Student: Which sequences are we starting from?

Tutor: The target is a bacterial cytidine deaminase: MQLRDELRNESNDGTRSESAASSGAELIGLALRMREVAYAPYSRYHVGAAIRTGSGEIFGGCNVENASYGLCNCAERTAVFSAVAAGERVVTEVAVATDDGGSPCGACRQVLAEFAPRDGSPLRIVLLNKIGVVVRETTIAELLPLAFNLPA

The starting binder is a 91-residue minibinder: NLEEEYRNLSEEERERLAREGMEAAASMDKEEMHILLYESYLYYKKENPNLSDEEAIEEFRRLILLTLEYAGIDADVTVEDLKEIFEEARQ

In silico complex, binder last:
Amino acid sequence: MQLRDELRNESNDGTRSESAASSGAELIGLALRMREVAYAPYSRYHVGAAIRTGSGEIFGGCNVENASYGLCNCAERTAVFSAVAAGERVVTEVAVATDDGGSPCGACRQVLAEFAPRDGSPLRIVLLNKIGVVVRETTIAELLPLAFNLPA
Amino acid sequence: NLEEEYRNLSEEERERLAREGMEAAASMDKEEMHILLYESYLYYKKENPNLSDEEAIEEFRRLILLTLEYAGIDADVTVEDLKEIFEEARQ
């Protein structure tokens, strides 16, 4: 039985939000696509990320390794940097695609936490494997409880 | 580099790249997809060793339903559907 055929059998009420459906699919798709273009010649561990910001815009990033490992940049961080360069200041959702659904590193958790919503709403994180299966749903608050913060 | 190349893309080009990523995943061979799905389940069980087999497959079913929700697909997947897929993948 194809998973795709099973999916078609349940559309009986027609209430699926097109904007929500396209927005969620776009986030996952961009994370998967960014994983394909990652520069990871040393570890061979390719990571892609996509973030949604407070404006609803979506930004992608991939990991970029360096022979000097302290200069490597993870996919989540590169996505956030692109969003900030575009004027965004709040991240509401992150999809991270890896081979196996691995979690963000500690530095990337701190970077994400800096841009979490300040109104108490969560920064949601979904971890995907290479075929786009969600292997974990979490929040930045769960991954980095009591995150370091400075008053603005 | 790839970060610089992405920065120069228009919004429409970024949307096209996202769609292409989803289309590539959707075009994967069915048997390969079932094998990878089964491997995802085995990884989940390894990370959750205190769950019984019945608990693990039910929690994994919830994750699959969440995946479908993110993809904009309103469908149901049963534990029996998963067991069938996993048995085929094991062959």
């Amino acid at each position: 039985m194809q998973l795709r055929d099973e999916l078609r059998n349940e559309s009986n009420d027609g209430t699926r939000s097109e904007s929500a459906a396209s927005s969620g699919a776009e986030l996952i798709g961009l994370a998967l696509r960014m994983r394909e273009v990652a520069y990871a010649p040393y570890s061979r561990y390719h990571v892609g990320a996509a973030i949604r910001t407070g404006s609803g815009e979506i930004f992608g990033g991939c990991n970029v390794e360096n022979a000097s490992y302290g200069l490597c940049n993870c996919a989540e961080r590169t996505a956030v940097f692109s969003a900030v360069a575009a004027g965004e200041r709040v991240v509401t959702e992150v999809a991270v695609a890896t081979d196996d659904g691995g979690s963000p590193c500690g530095a990337c958790r701190q970077v994400l936490a800096e841009f979490a919503p300040r109104d108490g709403s969560p920064l949601r994180i979904v971890l995907l494997n290479k075929i786009g299966v969600v292997v974990r749903e979490t929040t930045i608050a769960e991954l980095l409880p009591l995150a370091f913060n400075l008053p603005a | 580099n790839l970060e610089e190349e992405y920065r120069n893309l228009s919004e429409e080009e970024r949307e096209r790249l996202a769609r292409e990523g989803m289309e590539a995943a959707a075009s994967m061979d069915k048997e390969e997809m079932h094998i990878l799905l089964y491997e995802s389940y085995l990884y989940y069980k390894k990370e959750n060793p205190n769950l019984s087999d019945e608990e693990a497959i039910e929690e994994f079913r919830r994750l699959i339903l969440l995946t479908l929700e993110y993809a904009g697909i309103d469908a149901d997947v049963t534990v029996e559907d998963l067991k069938e897929i996993f048995e085929e993948a094991r062959q």

Student: Where does the binder sit?

Tutor: Its fourth helix lies along the target's V133, V134 and V135, with binder Y70 reaching I28 and E93. Its third helix meets target N129 to I131, and its second faces the target helix carrying G29 and R33. The structures, like every verdict on binding, come from computation rather than measurement. Each step mutates the template, meaning the best design so far, and is compared with it.

Student: What does K30R do, in a binder loop?

Tutor: It is predicted to be tolerated, with little change in rank. The lysine rests against target Q2, and arginine forms a hydrogen bond there while keeping the positive charge. That brings no clear gain, so the template stays.

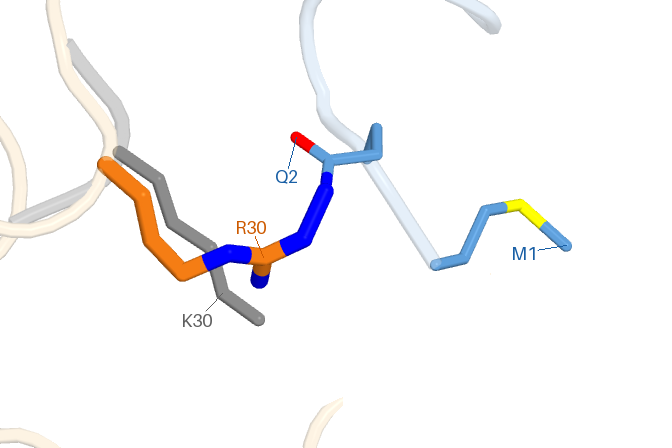
K30R beside target M1 and Q2, with the old side chain in gray, the new one in orange and target residues in blue. Dashes in these pictures mark polar contacts in a single prediction; a bond that most other predictions lack is treated as absent in the text.

Student: What about L2I, K30F, M33L and H34M together?

Tutor: Computed binding holds about level, and the template is unchanged. Phenylalanine gives up the contact with target Q2, and L33 loses methionine's faint touch on target I131. Positions 2 and 34 have no lasting contact before or after. The binder adopts a different pose, but not a better-ranked one.

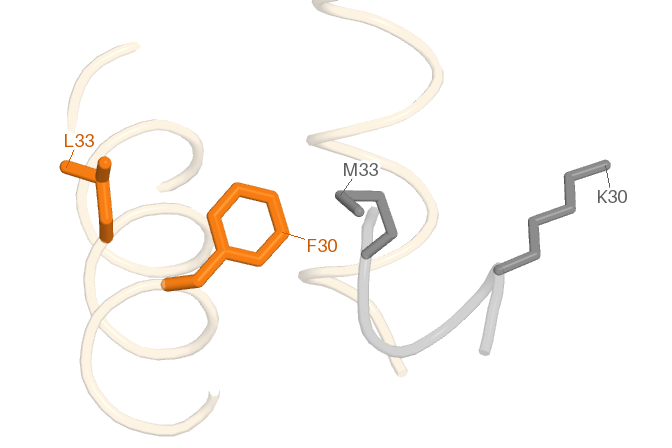
K30F and M33L, with the old binder overlaid on the new pose and no target residue close enough to draw.

Student: And L63Q, in the fourth helix?

Tutor: It ranks higher and becomes the template. Glutamine lies against target V135, as leucine does. The pose shifts, and binder Y70 gains contact with target V134 while losing a backbone hydrogen bond to A25. The benefit may come from that reseating, since glutamine's amide finds no hydrogen-bond partner on the target.

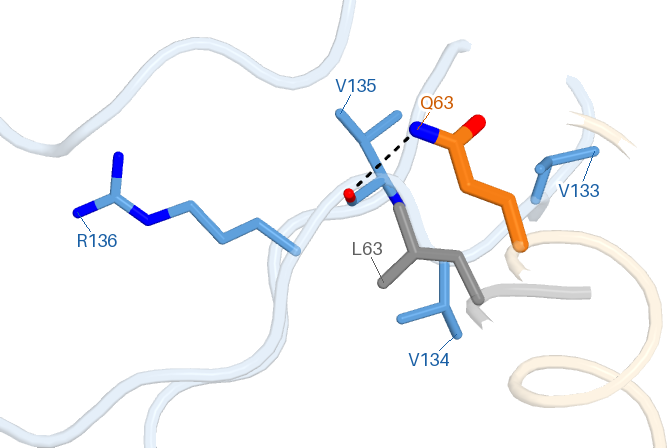
L63Q with target V133, V134, V135 and R136.

Student: How does I73V fare, in the loop after that helix?

Tutor: It is predicted to be neutral, so I73 stays. In this template the isoleucine has no persistent target contact, and the smaller valine only grazes target R16 as the pose shifts. The position seems peripheral.

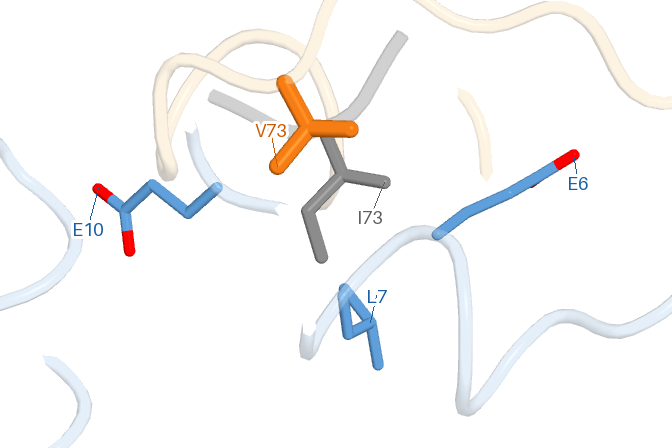
I73V with target E6, L7 and E10.

Student: What happens with A18L, K46E, E47K and T67L?

Tutor: Computed binding goes down sharply, and the set is dropped. No reliable pose emerges, so I can only reason from the template. There, binder T67 fits against target V133 and V134 and hydrogen-bonds to the V134 backbone, which leucine's side chain cannot do. Binder A18 sits against target E26 and L30, where leucine might crowd. Both are likelier causes than the charge swaps at 46 and 47, which lack stable contacts, but neither is isolated.

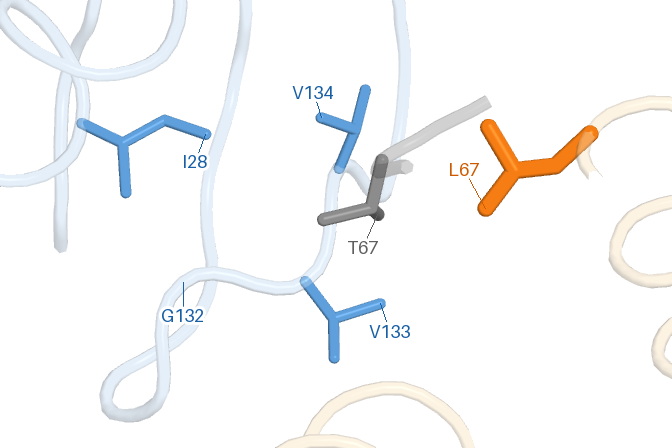
T67L overlaid on the template's pose, with target I28, G132, V133 and V134.

Student: And L37F, Q63N, Y70F and A71L?

Tutor: That variant ranks lower, its placement is uncertain, and it is set aside. Binder Y70 nestles among target G24, I28, V126 and V134 and hydrogen-bonds to E93. Phenylalanine keeps the ring but lacks the hydroxyl for that bond. The other mutations enlarge side chains against target I131 and A25 and shorten the one on V135, so any of them could contribute.

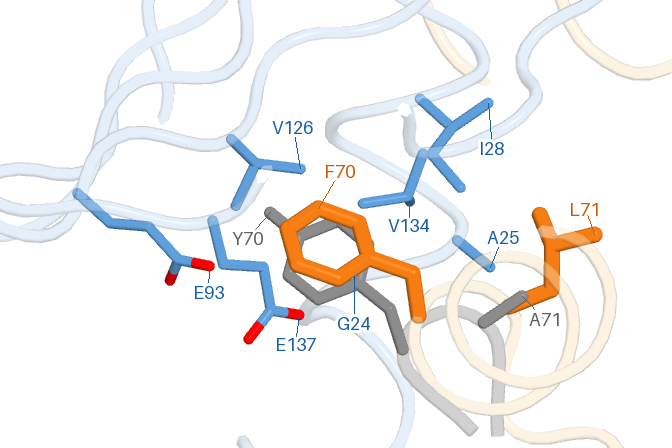
Y70F and A71L overlaid on the template's pose, with target A25, I28, E93 and V134 among the residues shown.

Student: What comes of R14I, E20K, L37E and Y70Q?

Tutor: They are predicted to be very damaging, leaving no dependable pose, and are discarded. Isoleucine cannot keep binder R14's salt bridge to target E57. L37E puts a charge where leucine meets the hydrophobic target I131, and Y70Q removes the aromatic ring from its largely nonpolar surroundings. Binder E20 has no firm contact in this template. The blame cannot be divided among them.

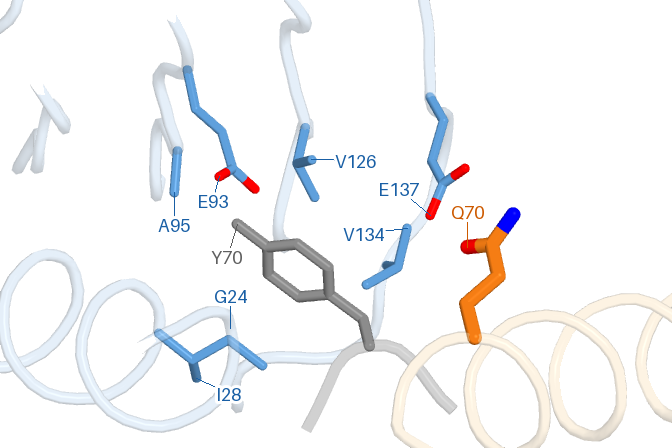
Y70Q overlaid on the template's pose, with neighbors including target I28, E93, V126 and V134.

Student: How about E11I, A18L, Y43R and L66E?

Tutor: The combination ranks far lower and is not kept. Removing binder E11's charge near target E57 looks helpful, and arginine could in principle replace Y43's hydrogen bond to target D100 with a salt bridge. Without a trustworthy pose, neither idea can be checked. L66E adds a charge where leucine brushes target V134. A18L features in a second large drop, which makes it suspect without proving anything.

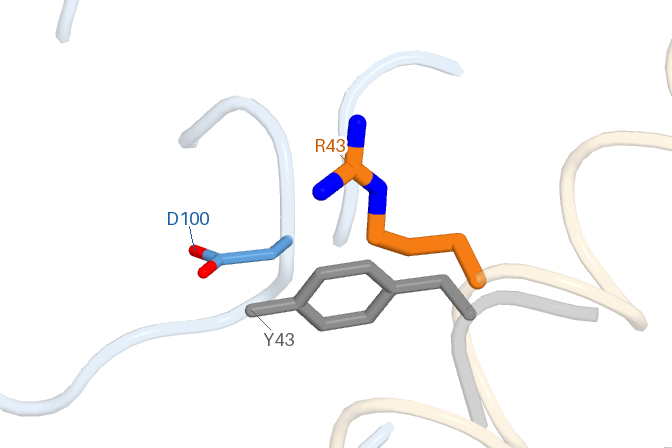
Y43R overlaid on the template's pose, beside target D100.

Student: What do L17V, S27H, E31P and Y43E do?

Tutor: Computed binding goes up greatly, and this becomes the template. Binder L17 only skims target L30 and R33, whereas valine settles against L30. S27 has no steady contact, but histidine lies on target I131 and V133 and hydrogen-bonds to the I131 backbone, which suits a ring with polar nitrogens. Position 31 stays off the target, and Y43E gives up the contact with target D100.

The pose also shifts. Binder L9 reaches target I58, and binder R14 gains a salt bridge to E26, though it comes near the like-charged R52. H27 is an appealing explanation, but the credit belongs to the group.

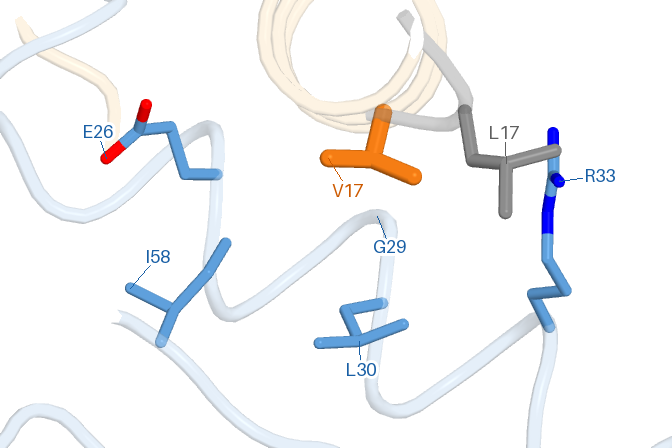
L17V with target E26, G29, L30, R33 and I58, the old binder overlaid on the new pose.

Student: And M22E by itself, in the second helix?

Tutor: It is predicted to impair binding severely, so methionine stays. M22 makes only light contact with target A25, and glutamate actually packs against it more fully. The contacts alone don't explain such a drop. One possibility is the cost of shielding a carboxylate from water beside an alanine that cannot compensate its charge.

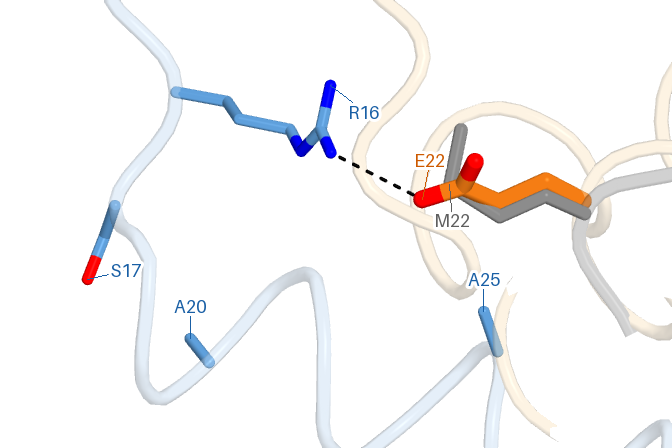
M22E with target R16, S17, A20 and A25.

Student: What about M28Y, H34W, I35P and D81E?

Tutor: These are predicted to be advantageous, and all enter the template. Yet none of the new side chains holds a target contact. Position 28 lets go of target L3, position 81 loses a slight touch on M1, and binder I64 no longer meets V133. The contacts offer no explanation, though a change in the binder's own shape is conceivable.

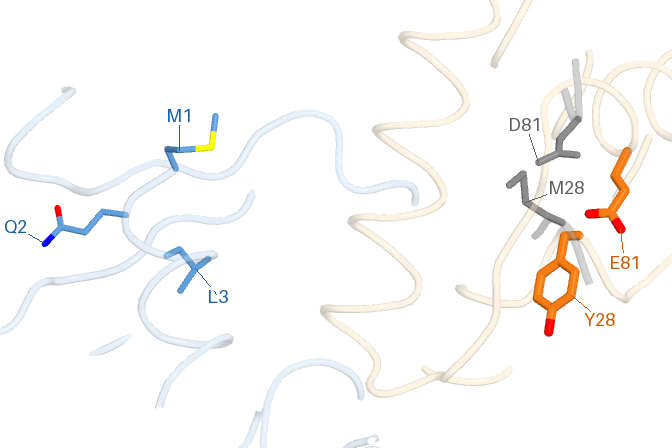
M28Y and D81E with target M1, Q2 and L3.

Student: How do R16K, E69W, Y70L and D74Y turn out?

Tutor: Computed binding falls steeply, no convincing pose remains, and the template stands. Leucine at 70 is hydrophobic, but has neither tyrosine's ring nor a way to hydrogen-bond to target E93. D74Y removes an acid lying against target R16. The binder's own R16, changed to lysine, would still be positive near target R33, and E69W adds bulk at a position without contacts. Losing Y70 is a plausible cause, though not a separable one.

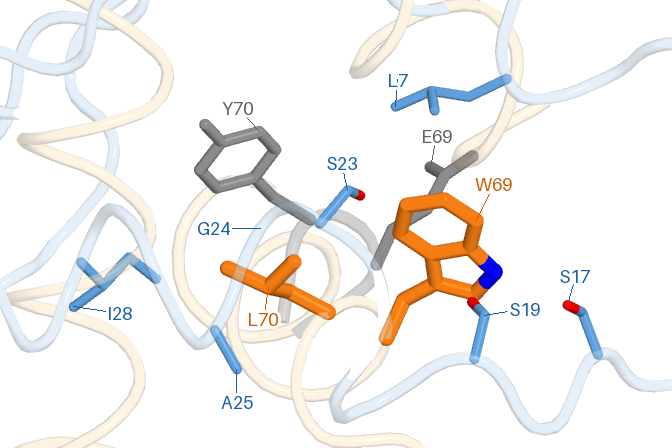
Y70L and E69W overlaid on the template's pose, with nearby target residues including G24, A25 and I28.

Student: And R14F, Q63T, L66W and Y70R?

Tutor: They rank much lower, with no well-defined pose, and are left behind. Binder R14 now forms salt bridges with target E26 and E57 and a hydrogen bond to the G56 backbone, all beyond phenylalanine. Arginine at 70 might pair with target E93, but would bring charge among I28, V126 and V134. Tryptophan may be too large for L66's place against target V134 and E137, and threonine has less reach toward V135.

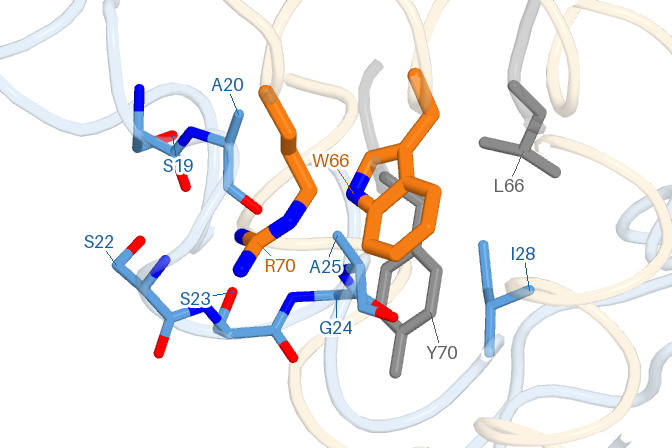
Y70R and L66W overlaid on the template's pose, with target A20, G24, A25 and I28 among those drawn.

Student: What is the effect of R7K, V17A, A18S and E39Y?

Tutor: They are predicted to impair binding heavily and are not adopted. Binder V17 fits against target E26, G29 and L30, while alanine loses those contacts. The pose is different, with residue 18 moving from target E26 to I131. Position 7 loses faint contacts with target F59, A85 and A86, and position 39 with K130. Shrinking V17 may unseat the second helix, although the other mutations could share responsibility.

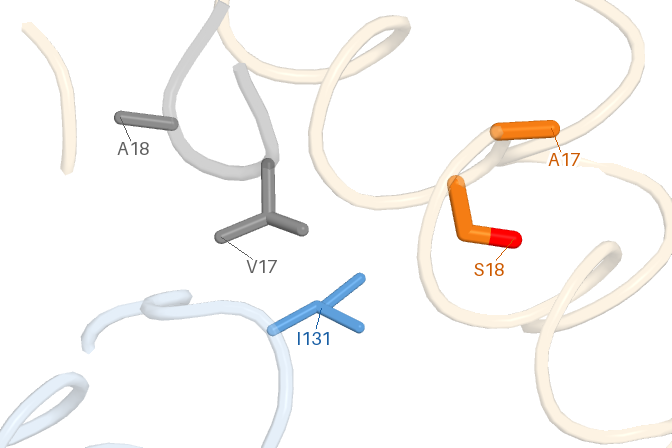
V17A and A18S with target I131, the old binder overlaid on the new pose.

Student: And E39D alone, in the third helix?

Tutor: It ranks about level, so E39 remains. The shorter acid loses a marginal contact with target K130, and binder M22 slips off target A20. Neither loss appears to matter much here.

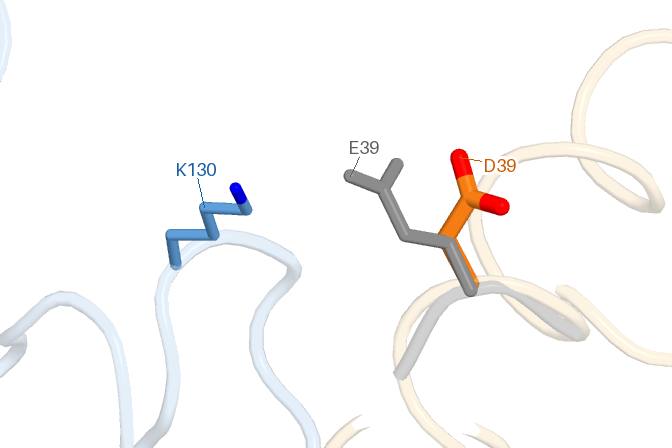
E39D beside target K130.

Student: Which design comes out best overall?

Tutor: The template carrying L63Q, then L17V, S27H, E31P and Y43E, then M28Y, H34W, I35P and D81E. It ranks far above the start, and its interface is predicted with confidence.

Its sequence is: NLEEEYRNLSEEERERVAREGMEAAAHYDKPEMWPLLYESYLEYKKENPNLSDEEAIEEFRRQILLTLEYAGIDADVTVEELKEIFEEARQ

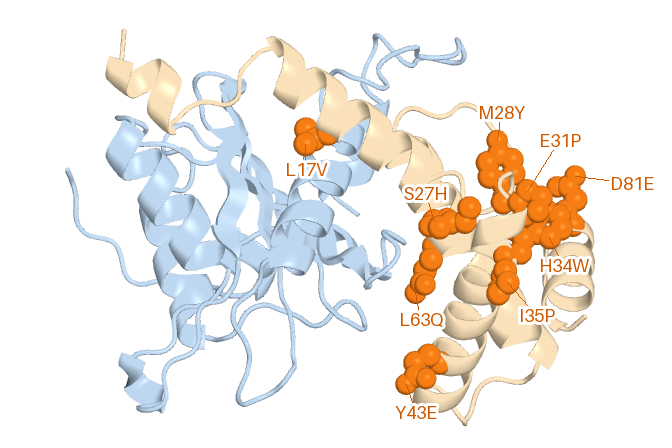
The final complex, with the target in pale blue, the binder in pale orange and side chains that differ from the start as orange spheres.

Student: So what does this target want from a binder?

Tutor: The predictions favor covering the target's hydrophobic stretch from I131 to V135 while hydrogen-bonding to its backbone, as binder H27 and T67 do. Glutamine outranks leucine at 63, and a tyrosine at 70 fits among target I28, V126 and V134 while reaching E93. Against the target's helix and neighboring strand, they favor arginine at 14 for E26 and E57, a compact hydrophobic valine at 17 and a small alanine at 18. In the best design, binder E20 also pairs with target R33.

The clearest thing to avoid is glutamate at 22. Replacing R14, T67 or Y70, shrinking V17 or enlarging A18 also looks risky, although that evidence comes from grouped mutations. Positions 30, 39 and 73 tolerate conservative changes without a predicted gain.